Student: The target is PA3808, an uncharacterized protein from Pseudomonas aeruginosa, with this sequence: MSLKWTDVLEIAIQLDESKPEVDPRYVNFVDLRRWVVELPEFSDDPQRSGEKVLEAIQAAWIEERD

The starting binder is an antibody Fv: VH: EVQLVESGGGLVQPGRSLRLSCTASGFTYELNITDWVRQAPGKGLEWVAEIFKYKDFPHTEYAESVKGRFTISRDDSKSIVYLQMNSLRTEDTALYYCTRTDIRIILSGPPDRKFVWGKGTTVTVSS VL: DIQMTQSPSSVSASVGDRVTITCRASQSISNRLNWYQQKPGKAPKLLIYKASKLASGVPSRFSGSGSGTDFTLTISSLQPEDFASYFCQQYRSYPRTFGGGTKVEME

Predicted structure:
């Protein structure tokens, strides 16, 4: 399976599973972008991350953690 | 309180089109997920399509059986999610539900969630 | 696709009984599992999300447990309004998939 930046819910689930120690409420977007790009199935242009998609991923990750 | 009302079902011949509407009322949170789920007579539930939205960022997914034929979309000004169903087949005959999860992120506590199903609208595809 | 195998397909029970329903996923879904109740002619109602979290307004006699592939819904003391069908659904992966259902009926 391949992950694109737009796969916000799937990315959030994989981040929640792989980074249980991280509190998603307080992540910075430099770390968030790097962690998404590092997901094993990630296969999108690393430079295509805009602030809007990172904000959406963070919101979904907060919901997943709860 | 979120309520969902589906409409647009009916009897159509194979190969024709229908558009279903899922009309939401009540508070709309910035993170929301709407799904179409169908239940054929005497069968279990089958997921059809999903639209995710966070503010102005949308994303859609489809079941393989409907890809290329069905399109999920939204009109925020009317609070409606649509399912455009083209090239209908007899196996698309089912009761179609919309379901929605609205989430408000609260930085100091647990997210607030609302989850609701509509009552369904019947689609019959028969010659 | 992740297959959800639900058992039993039906249960005959009396008011006050403890009822246990299971779902098994064909691969790990971590905790991304919903439980629904559906009465004839009505839309499903969410009982449990994230395998174990009680949805708002759902009585505490309902509980969910499990992670990975094996999940359980328990009704600790069956009430007359609990005679219904129950479905699990995974939301870990697309497509979302449902168990075949369990009908809980009066003995």
């Amino acid at each position: 399976m391949s992950l694109k930046w737009t796969d916000v819910l799937e990315i959030a689930i994989q981040l929640d599973e792989s980074k249980p120690e991280v509190d998603p409420r307080y992540v910075n977007f430099v770390d968030l972008r790097r962690w998404v790009v590092e997901l094993p199935e990630f296969s999108d242009d690393p430079q295509r991350s805009g602030e809007k998609v990172l904000e959406a991923i963070q919101a979904a990750w907060i919901e997943e953690r709860d | 309180e979120v309520q969902l009302v589906e409409s647009g079902g009916g009897l159509v011949q194979p190969g024709r089109s229908l558009r279903l509407s899922c009309t939401a009322s009540g508070f709309t949170y910035e993170l929301n997920i709407t799904d179409w789920v169908r239940q054929a007579p005497g069968k279990g539930l089958e997921w059809v399509a999903e639209i995710f939205k966070y503010k102005d960022f949308p994303h859609t997914e489809y079941a393989e059986s409907v890809k290329g034929r069905f399109t999920i979309s939204r009109d925020d000004s009317k609070s409606i999610v649509y399912l455009q169903m083209n090239s209908l087949r007899t196996e698309d005959t089912a009761l179609y539900y919309c379901t929605r999860t609205d989430i408000r992120i609260i930085l100091s506590g647990p997210p607030d969630r609302k989850f609701v199903w509509g009552k369904g609208t019947t689609v019959t595809v028969s010659s | 696709d992740i297959q959800m195998t639900q058992s039993p397909s039906s249960v005959s029970a009396s008011v006050g009984d403890r009822v246990t329903i299971t779902c098994r996923a064909s691969q790990s879904i971590s905790n991304r599992l919903n439980w629904y109740q559906q009465k004839p002619g009505k839309a499903p109602k969410l009982l449990i999300y994230k395998a174990s979290k009680l949805a708002s307004g759902v009585p505490s006699r309902f509980s969910g447990s499990g992670s990975g592939t094996d999940f359980t819904l328990t009704i600790s003391s069956l009430q007359p309004e609990d005679f219904a069908s129950y479905f699990c659904q995974q939301y870990r992966s697309y497509p979302r998939t449902f168990g075949g259902g369990t009908k809980v009926e009066m003995e």

What is the site like?

Tutor: It is mostly helical and rich in acid. Val8, Leu9, Ile13, Ala56, Ala59 and Ile62 offer nonpolar surface, while Glu10, Glu17, Glu63, Glu64 and Asp66 carry negative charge. Binder residues are marked HC or LC, for heavy or light chain, and numbered sequentially along each; unmarked residues are the target's. Every structure and every effect of a change is inferred from computation, not measured.

Student: HC Arg113, in CDR-H3, forms salt bridges with Glu63 and Asp66. Is HC p.Arg113Tyr predicted to gain affinity?

Tutor: No, it reduces predicted affinity. Tyrosine hydrogen-bonds to both acids, but the salt bridges and a bond to the Glu63 backbone disappear. A neutral donor probably cannot replace arginine here.

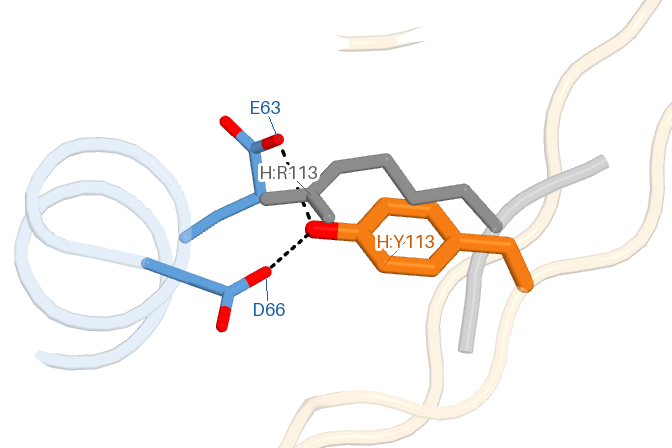
HC p.Arg113Tyr, with the old side chain gray, the new one orange, and target Glu63 and Asp66 blue. These views use one predicted model apiece and draw its polar contacts as dashes; the text counts only contacts that most of the models share.

Student: HC Asp56 has no stable contact, and the HC Ile106 backbone hydrogen-bonds to Arg25. Is HC p.Asp56Glu + HC p.Ile106Pro a predicted gain or loss?

Tutor: Seemingly neither, so the parent sequence stays. The longer glutamate reaches Lys52 for a salt bridge, and proline keeps the backbone bond. The extra charge pair brings no evident benefit.

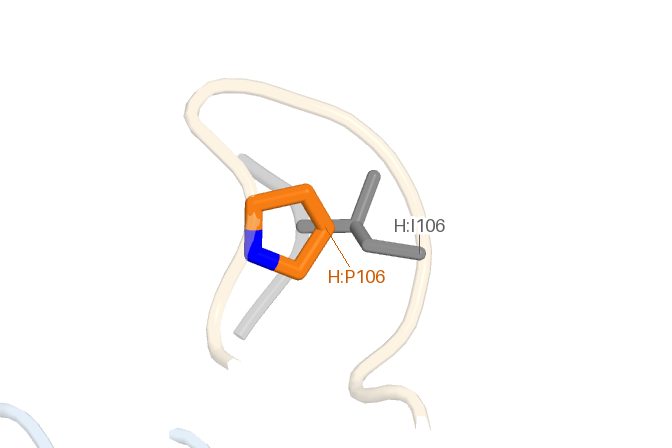
HC p.Ile106Pro, with no target residue near enough to draw.

Student: HC Pro111 rests against Asp66, HC Arg113 pairs with Glu63 and Asp66, and LC Lys50 bonds to the backbones of Glu63, Glu64 and Asp66. Does HC p.Pro111Gln + HC p.Arg113Tyr + LC p.Lys50His hurt or help?

Tutor: It hurts predicted binding greatly. No reliable binding arrangement emerges, so the new contacts are unknown. Removing two positive charges from beside the target's acidic end is a plausible cause.

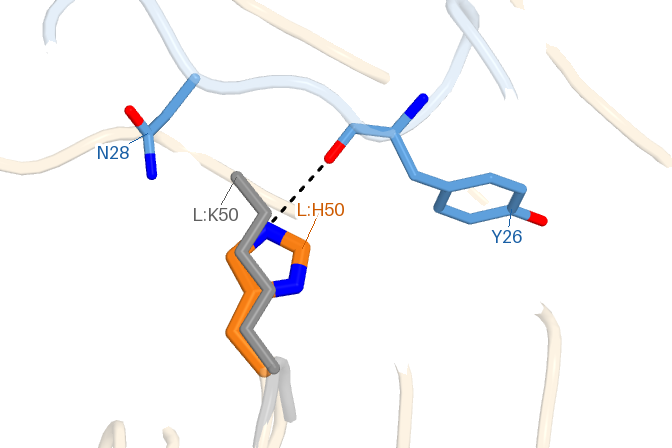
LC p.Lys50His with target Tyr26 and Asn28, the parent overlaid on the mutant's pose.

Student: HC Phe52, in CDR-H2, lies against Val8 and Leu9, HC Ser108 has no regular partner, and HC Arg113 has its salt bridges. Does HC p.Phe52Leu + HC p.Ser108Asp + HC p.Arg113Asp improve on the parent sequence?

Tutor: No, it is a predicted step backward. Leucine keeps only Val8, and neither aspartate settles against the target. The acidic surface probably repels them, though the three effects cannot be separated.

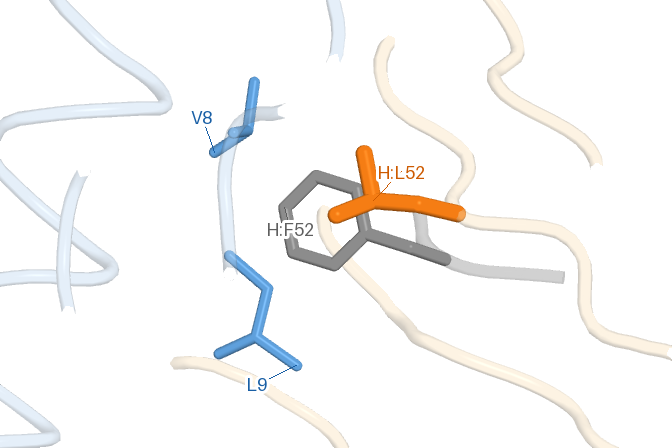
HC p.Phe52Leu beside target Val8 and Leu9.

Student: Does HC p.Phe52Val alone, replacing that same ring against Val8 and Leu9, do anything to binding?

Tutor: Yes, it weakens predicted binding. Valine touches only Leu9, and nearby HC Tyr54 loses its packing against Glu55 and Ala59. This short, branched side chain may fill the space too poorly.

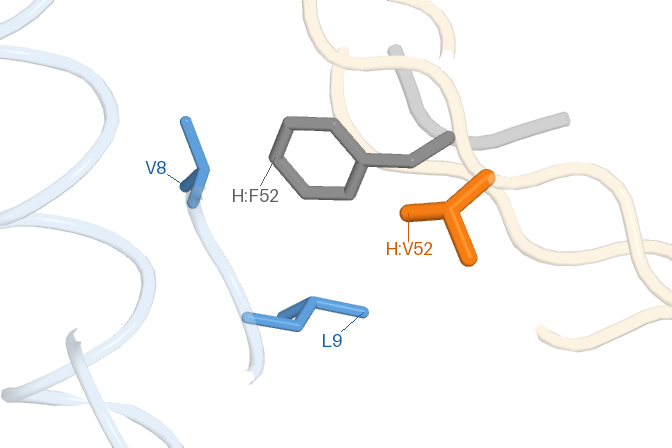
HC p.Phe52Val beside target Val8 and Leu9.

Student: HC Leu31 touches Ala59, and HC Phe57 covers Thr6, Val8, Val53 and Ala56. LC Arg92 lies on Ile13 and pairs with Glu10 and Glu17. Is HC p.Leu31Val + HC p.Phe57Met + LC p.Arg92Leu a stronger binder than the parent sequence?

Tutor: No, it is predicted to be far weaker, and its placement is too uncertain to read contacts from. Losing the broad ring, the salt bridges or both could be responsible.

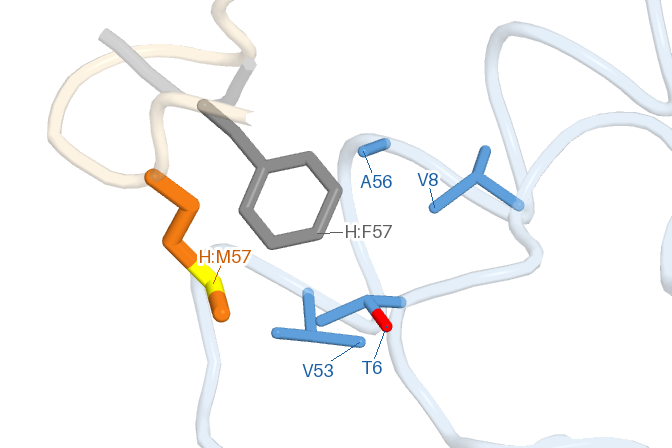
HC p.Phe57Met with target Thr6, Val8, Val53 and Ala56.

Student: HC Tyr54 lies across Glu55, Ala56 and Ala59, while the HC Leu107 backbone bonds to Arg25. Does HC p.Tyr54Leu + HC p.Leu107Gln gain affinity?

Tutor: No, predicted affinity falls sharply, and the mutant finds no convincing position. A flat ring may cover those small helical alanines better than leucine, but the glutamine could also contribute.

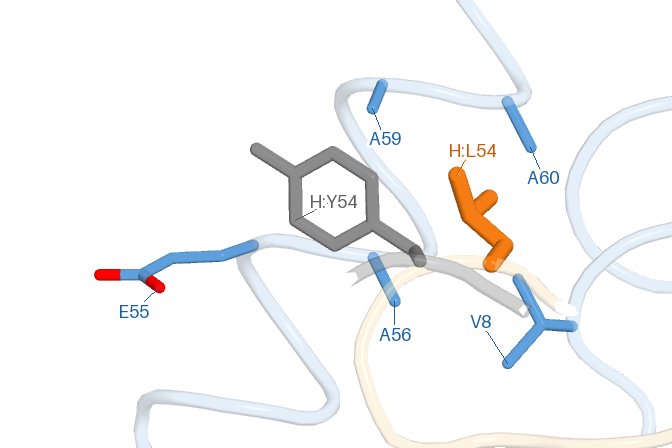
HC p.Tyr54Leu with target Val8, Glu55, Ala56, Ala59 and Ala60.

Student: HC Asp56 lacks a partner, HC Ile106 has its backbone bond to Arg25, and LC Tyr91, in CDR-L3, grazes Ile13. In your view, is HC p.Asp56Glu + HC p.Ile106Pro + LC p.Tyr91Arg a gain or a loss?

Tutor: A predicted gain, and it becomes the parent sequence. Glutamate again pairs with Lys52, and proline keeps the Arg25 bond. Those two were neutral together, which points to LC Arg91 in this setting. It too only grazes Ile13, so its contacts offer no explanation; longer-range attraction to the acidic target might.

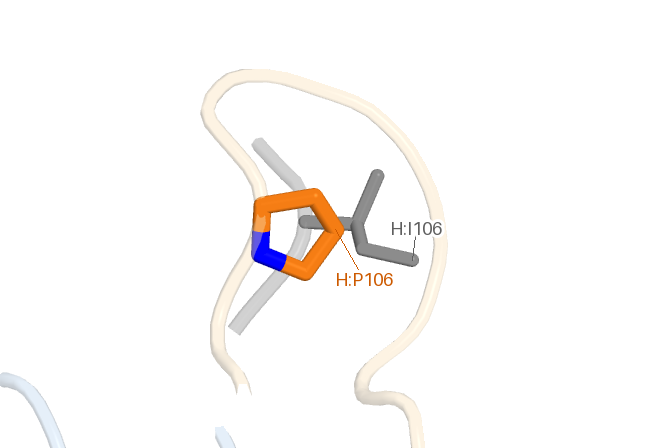
HC p.Ile106Pro, with no target residue within drawing distance.

Student: HC Phe52 still meets Val8 and Leu9, and HC Asp112, in CDR-H3, has no lasting contact. Is HC p.Phe52Leu + HC p.Asp112Arg an improvement?

Tutor: Yes, a predicted improvement, and both changes carry forward. Leucine touches Leu9, and HC Tyr54 shifts toward Val8, Leu9 and Ala60. The arginine finds no fixed partner. Reversing that charge may suit the acidic target, but neither change is tested alone.

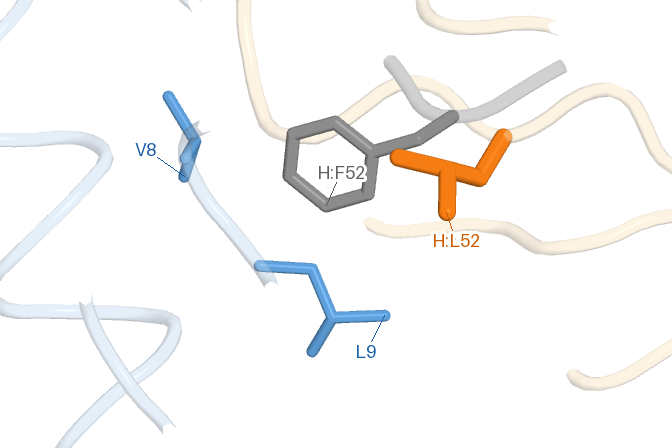
HC p.Phe52Leu next to target Val8 and Leu9.

Student: HC Leu31, in CDR-H1, sits against Ala59. Does HC p.Leu31Phe affect binding at all?

Tutor: It probably weakens predicted binding, so leucine stays. Phenylalanine still touches Ala59, while salt bridges elsewhere come and go. The contacts give no clear reason.

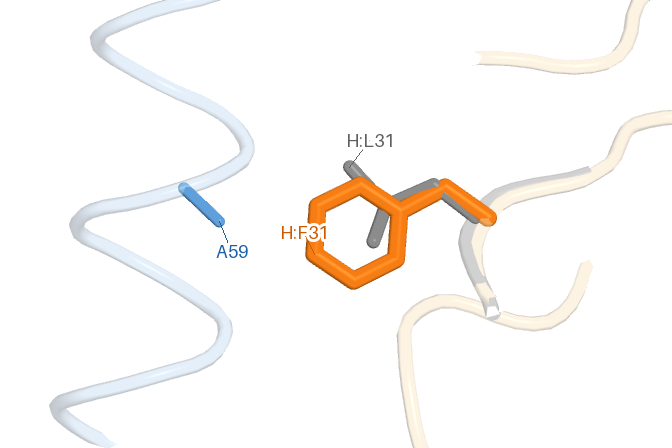
HC p.Leu31Phe beside target Ala59.

Student: HC Leu52 contacts Leu9. Is HC p.Leu52Tyr a stronger binder than the parent sequence?

Tutor: No, it is computed to be equivalent and is not kept. Tyrosine touches Leu9 and Glu10, hydrogen-bonding to Glu10 and the backbones of Val8 and Leu9. However, LC Arg92 loses its salt bridge to Glu10, perhaps cancelling the benefit.

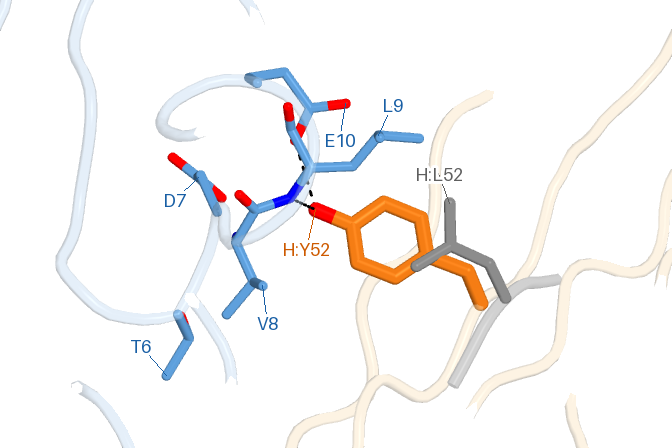
HC p.Leu52Tyr with target Thr6, Asp7, Val8, Leu9 and Glu10.

Student: HC Thr101 makes no consistent contact, while HC Arg113 still pairs with Glu63 and Asp66. Does HC p.Thr101Ile + HC p.Arg113Tyr raise affinity?

Tutor: No, it greatly reduces predicted affinity. Isoleucine just brushes Glu63, and tyrosine bonds to the backbones of Glu63 and Arg65. The binder shifts, taking HC Leu52 and HC Tyr54 off Leu9. The lost salt bridges likely matter, since this tyrosine was also unfavorable alone.

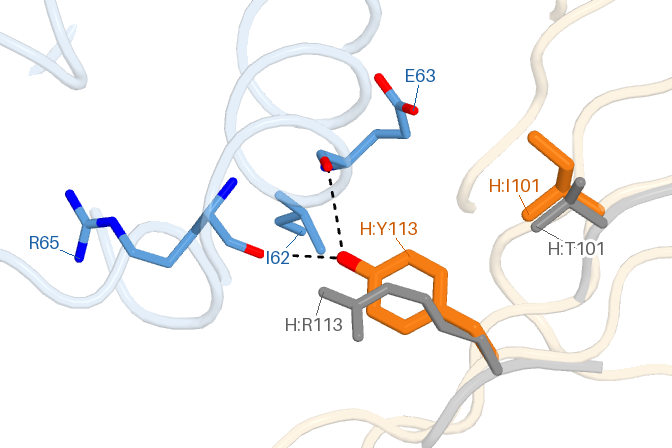
HC p.Thr101Ile + HC p.Arg113Tyr with target Ile62, Glu63 and Arg65, the parent overlaid on the mutant's pose.

Student: HC Glu56 now only skims Lys52, and HC Leu107 bonds to Arg25 through its backbone. LC Arg32, in CDR-L1, covers Ile13 and pairs with Asp16, Glu17 and Glu64. Is HC p.Glu56Phe + HC p.Leu107Val + LC p.Arg32Asn a gain or a loss?

Tutor: A large predicted loss, with the binder displaced. Phenylalanine meets Glu55, valine hardly reaches Arg25, and asparagine only brushes Ile13 and Glu64. Losing arginine's reach and charge is a likely contributor, though it is not isolated.

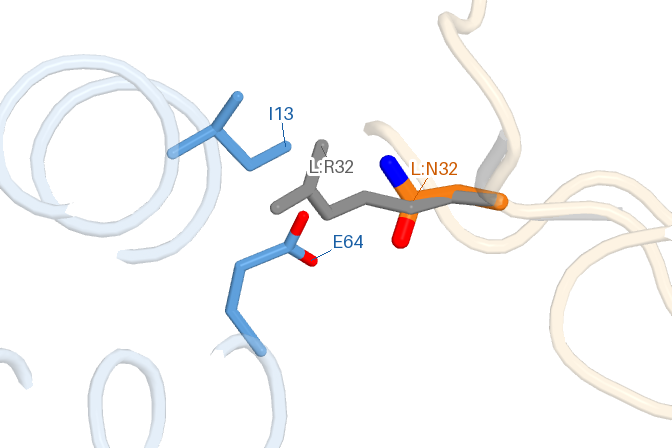
LC p.Arg32Asn with target Ile13 and Glu64, the parent overlaid on the mutant's pose.

Student: HC Pro111 nestles against Ile62, Glu63 and Asp66. Say whether HC p.Pro111Val hurts or helps.

Tutor: Neither, by the prediction, so proline stays. Valine keeps Glu63 and Asp66, gives up Ile62 and adds a backbone hydrogen bond to Asp66. That looks like an even trade between small nonpolar residues.

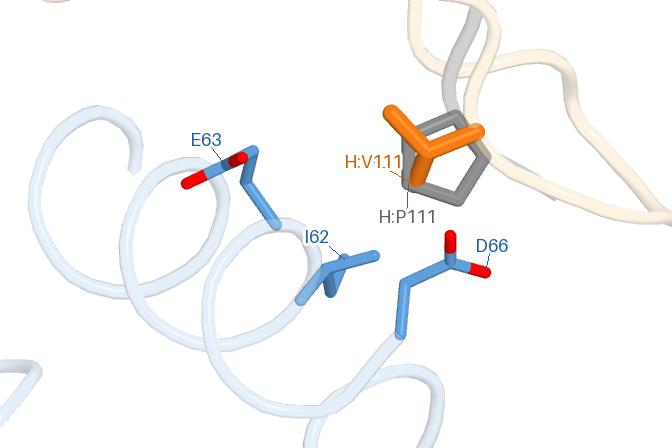
HC p.Pro111Val beside target Ile62, Glu63 and Asp66.

Student: HC Arg113 and LC Arg32 hold the salt bridges already described, and LC Lys53 leans on Asp66. Is HC p.Arg113Lys + LC p.Arg32Gly + LC p.Lys53Asn an improvement over the parent sequence?

Tutor: No, it is predicted to be a long step backward, and the binder moves. Lysine touches Glu63 and Asp66 without salt bridges, and both LC positions let go. The reduced positive charge probably matters; this mutant cannot show whether lysine alone would do.

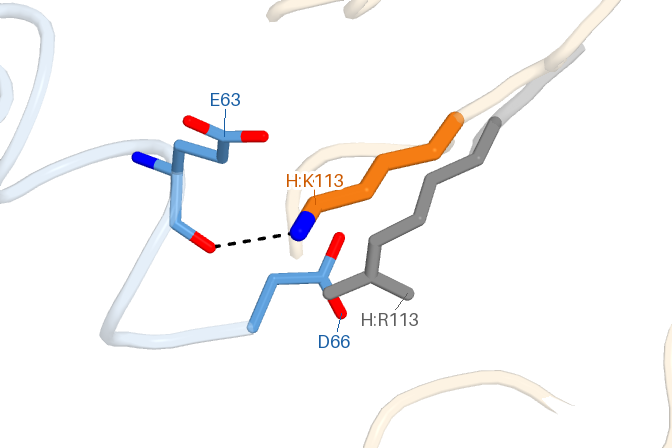
HC p.Arg113Lys with target Glu63 and Asp66, the parent overlaid on the mutant's pose.

Student: HC Pro58, in CDR-H2, has no persistent contact. Does HC p.Pro58Thr do anything to binding?

Tutor: Yes, it slightly strengthens predicted binding and joins the parent sequence. Threonine has no stable partner either, but HC Leu52 gains Val8, and HC Tyr54 moves from Val8 and Leu9 to Glu55 and Ala56. Removing proline's constraint may let the loop settle differently.

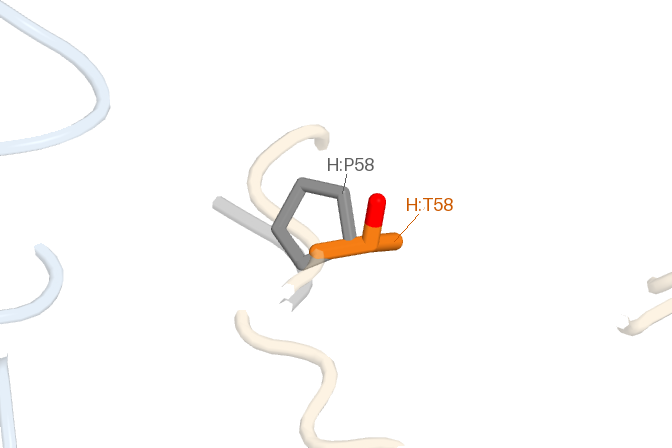
HC p.Pro58Thr, the parent overlaid on the mutant's pose, with no target residue near enough to draw.

Student: HC Ile103 touches Glu63. LC Arg32 covers Ile13 and now pairs with Glu63 and Glu64, while LC Lys50 pairs with Glu63 and bonds to the nearby target backbone. Is HC p.Ile103Thr + LC p.Arg32Asn + LC p.Lys50Thr a stronger binder?

Tutor: No, it is modelled as much weaker. HC Thr103 hydrogen-bonds to Glu63, but LC Asn32 scarcely reaches the target and LC Thr50 disengages. HC Arg113 also loses its Asp66 salt bridge. Short neutral side chains seem poorly suited to this acidic cluster.

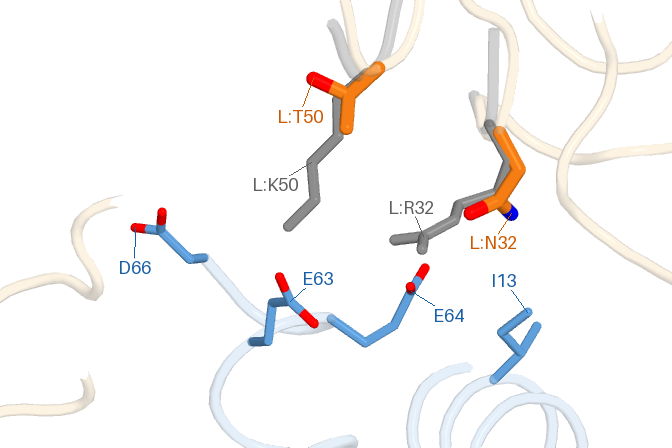
LC p.Arg32Asn + LC p.Lys50Thr with target Ile13, Glu63, Glu64 and Asp66.

Student: HC Pro106 bonds to Arg25 through its backbone. Is the reversal, HC p.Pro106Ile, a stronger binder than the parent sequence?

Tutor: No, it is predicted to be equivalent, and proline remains. Isoleucine makes the same bond, presumably because a backbone contact depends little on which of these side chains is present.

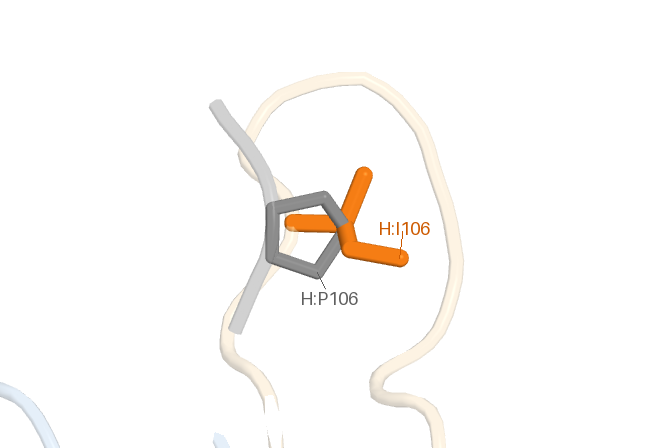
HC p.Pro106Ile, with no target residue close enough to show.

Student: Which design comes out best overall?

Tutor: The one carrying HC p.Phe52Leu + HC p.Asp56Glu + HC p.Pro58Thr + HC p.Ile106Pro + HC p.Asp112Arg + LC p.Tyr91Arg. Its interface is confidently modelled, and its predicted binding is far better than at the start. Its sequence is: VH: EVQLVESGGGLVQPGRSLRLSCTASGFTYELNITDWVRQAPGKGLEWVAEILKYKEFTHTEYAESVKGRFTISRDDSKSIVYLQMNSLRTEDTALYYCTRTDIRIPLSGPPRRKFVWGKGTTVTVSS VL: DIQMTQSPSSVSASVGDRVTITCRASQSISNRLNWYQQKPGKAPKLLIYKASKLASGVPSRFSGSGSGTDFTLTISSLQPEDFASYFCQQRRSYPRTFGGGTKVEME

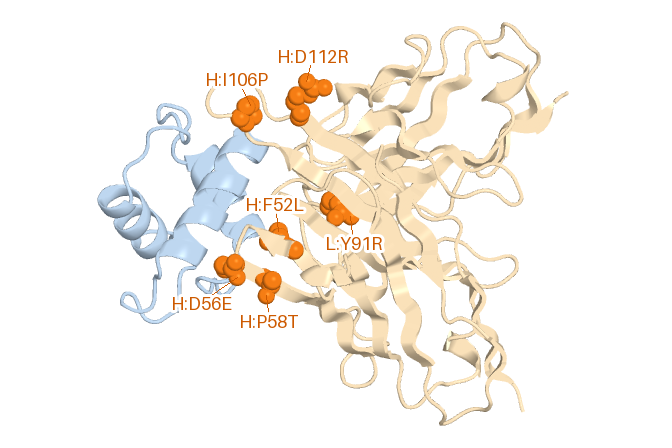
The whole final complex, with the target pale blue, the binder pale orange and the changed side chains as orange spheres.

Student: So what does this target want from a binder?

Tutor: The predictions favor long, positive side chains facing its acids: HC Arg113, LC Arg32 and LC Lys50 around Glu63, Glu64 and Asp66, and LC Arg92 at Glu10. Added positive charge also seems welcome without a salt bridge, as with LC Arg91 and possibly HC Arg112.

On the nonpolar patch, they favor keeping the rings of HC Tyr54 and HC Phe57, with leucine or an aromatic residue at HC position 52. Arg25 is held by the CDR-H3 backbone, where HC position 106 accepts proline or isoleucine.

They argue against valine at HC position 52, tyrosine at HC position 113, probably phenylalanine at HC position 31, and removing several positive charges together. The case for the two rings and the LC salt bridges rests on combined changes, so their individual shares remain uncertain.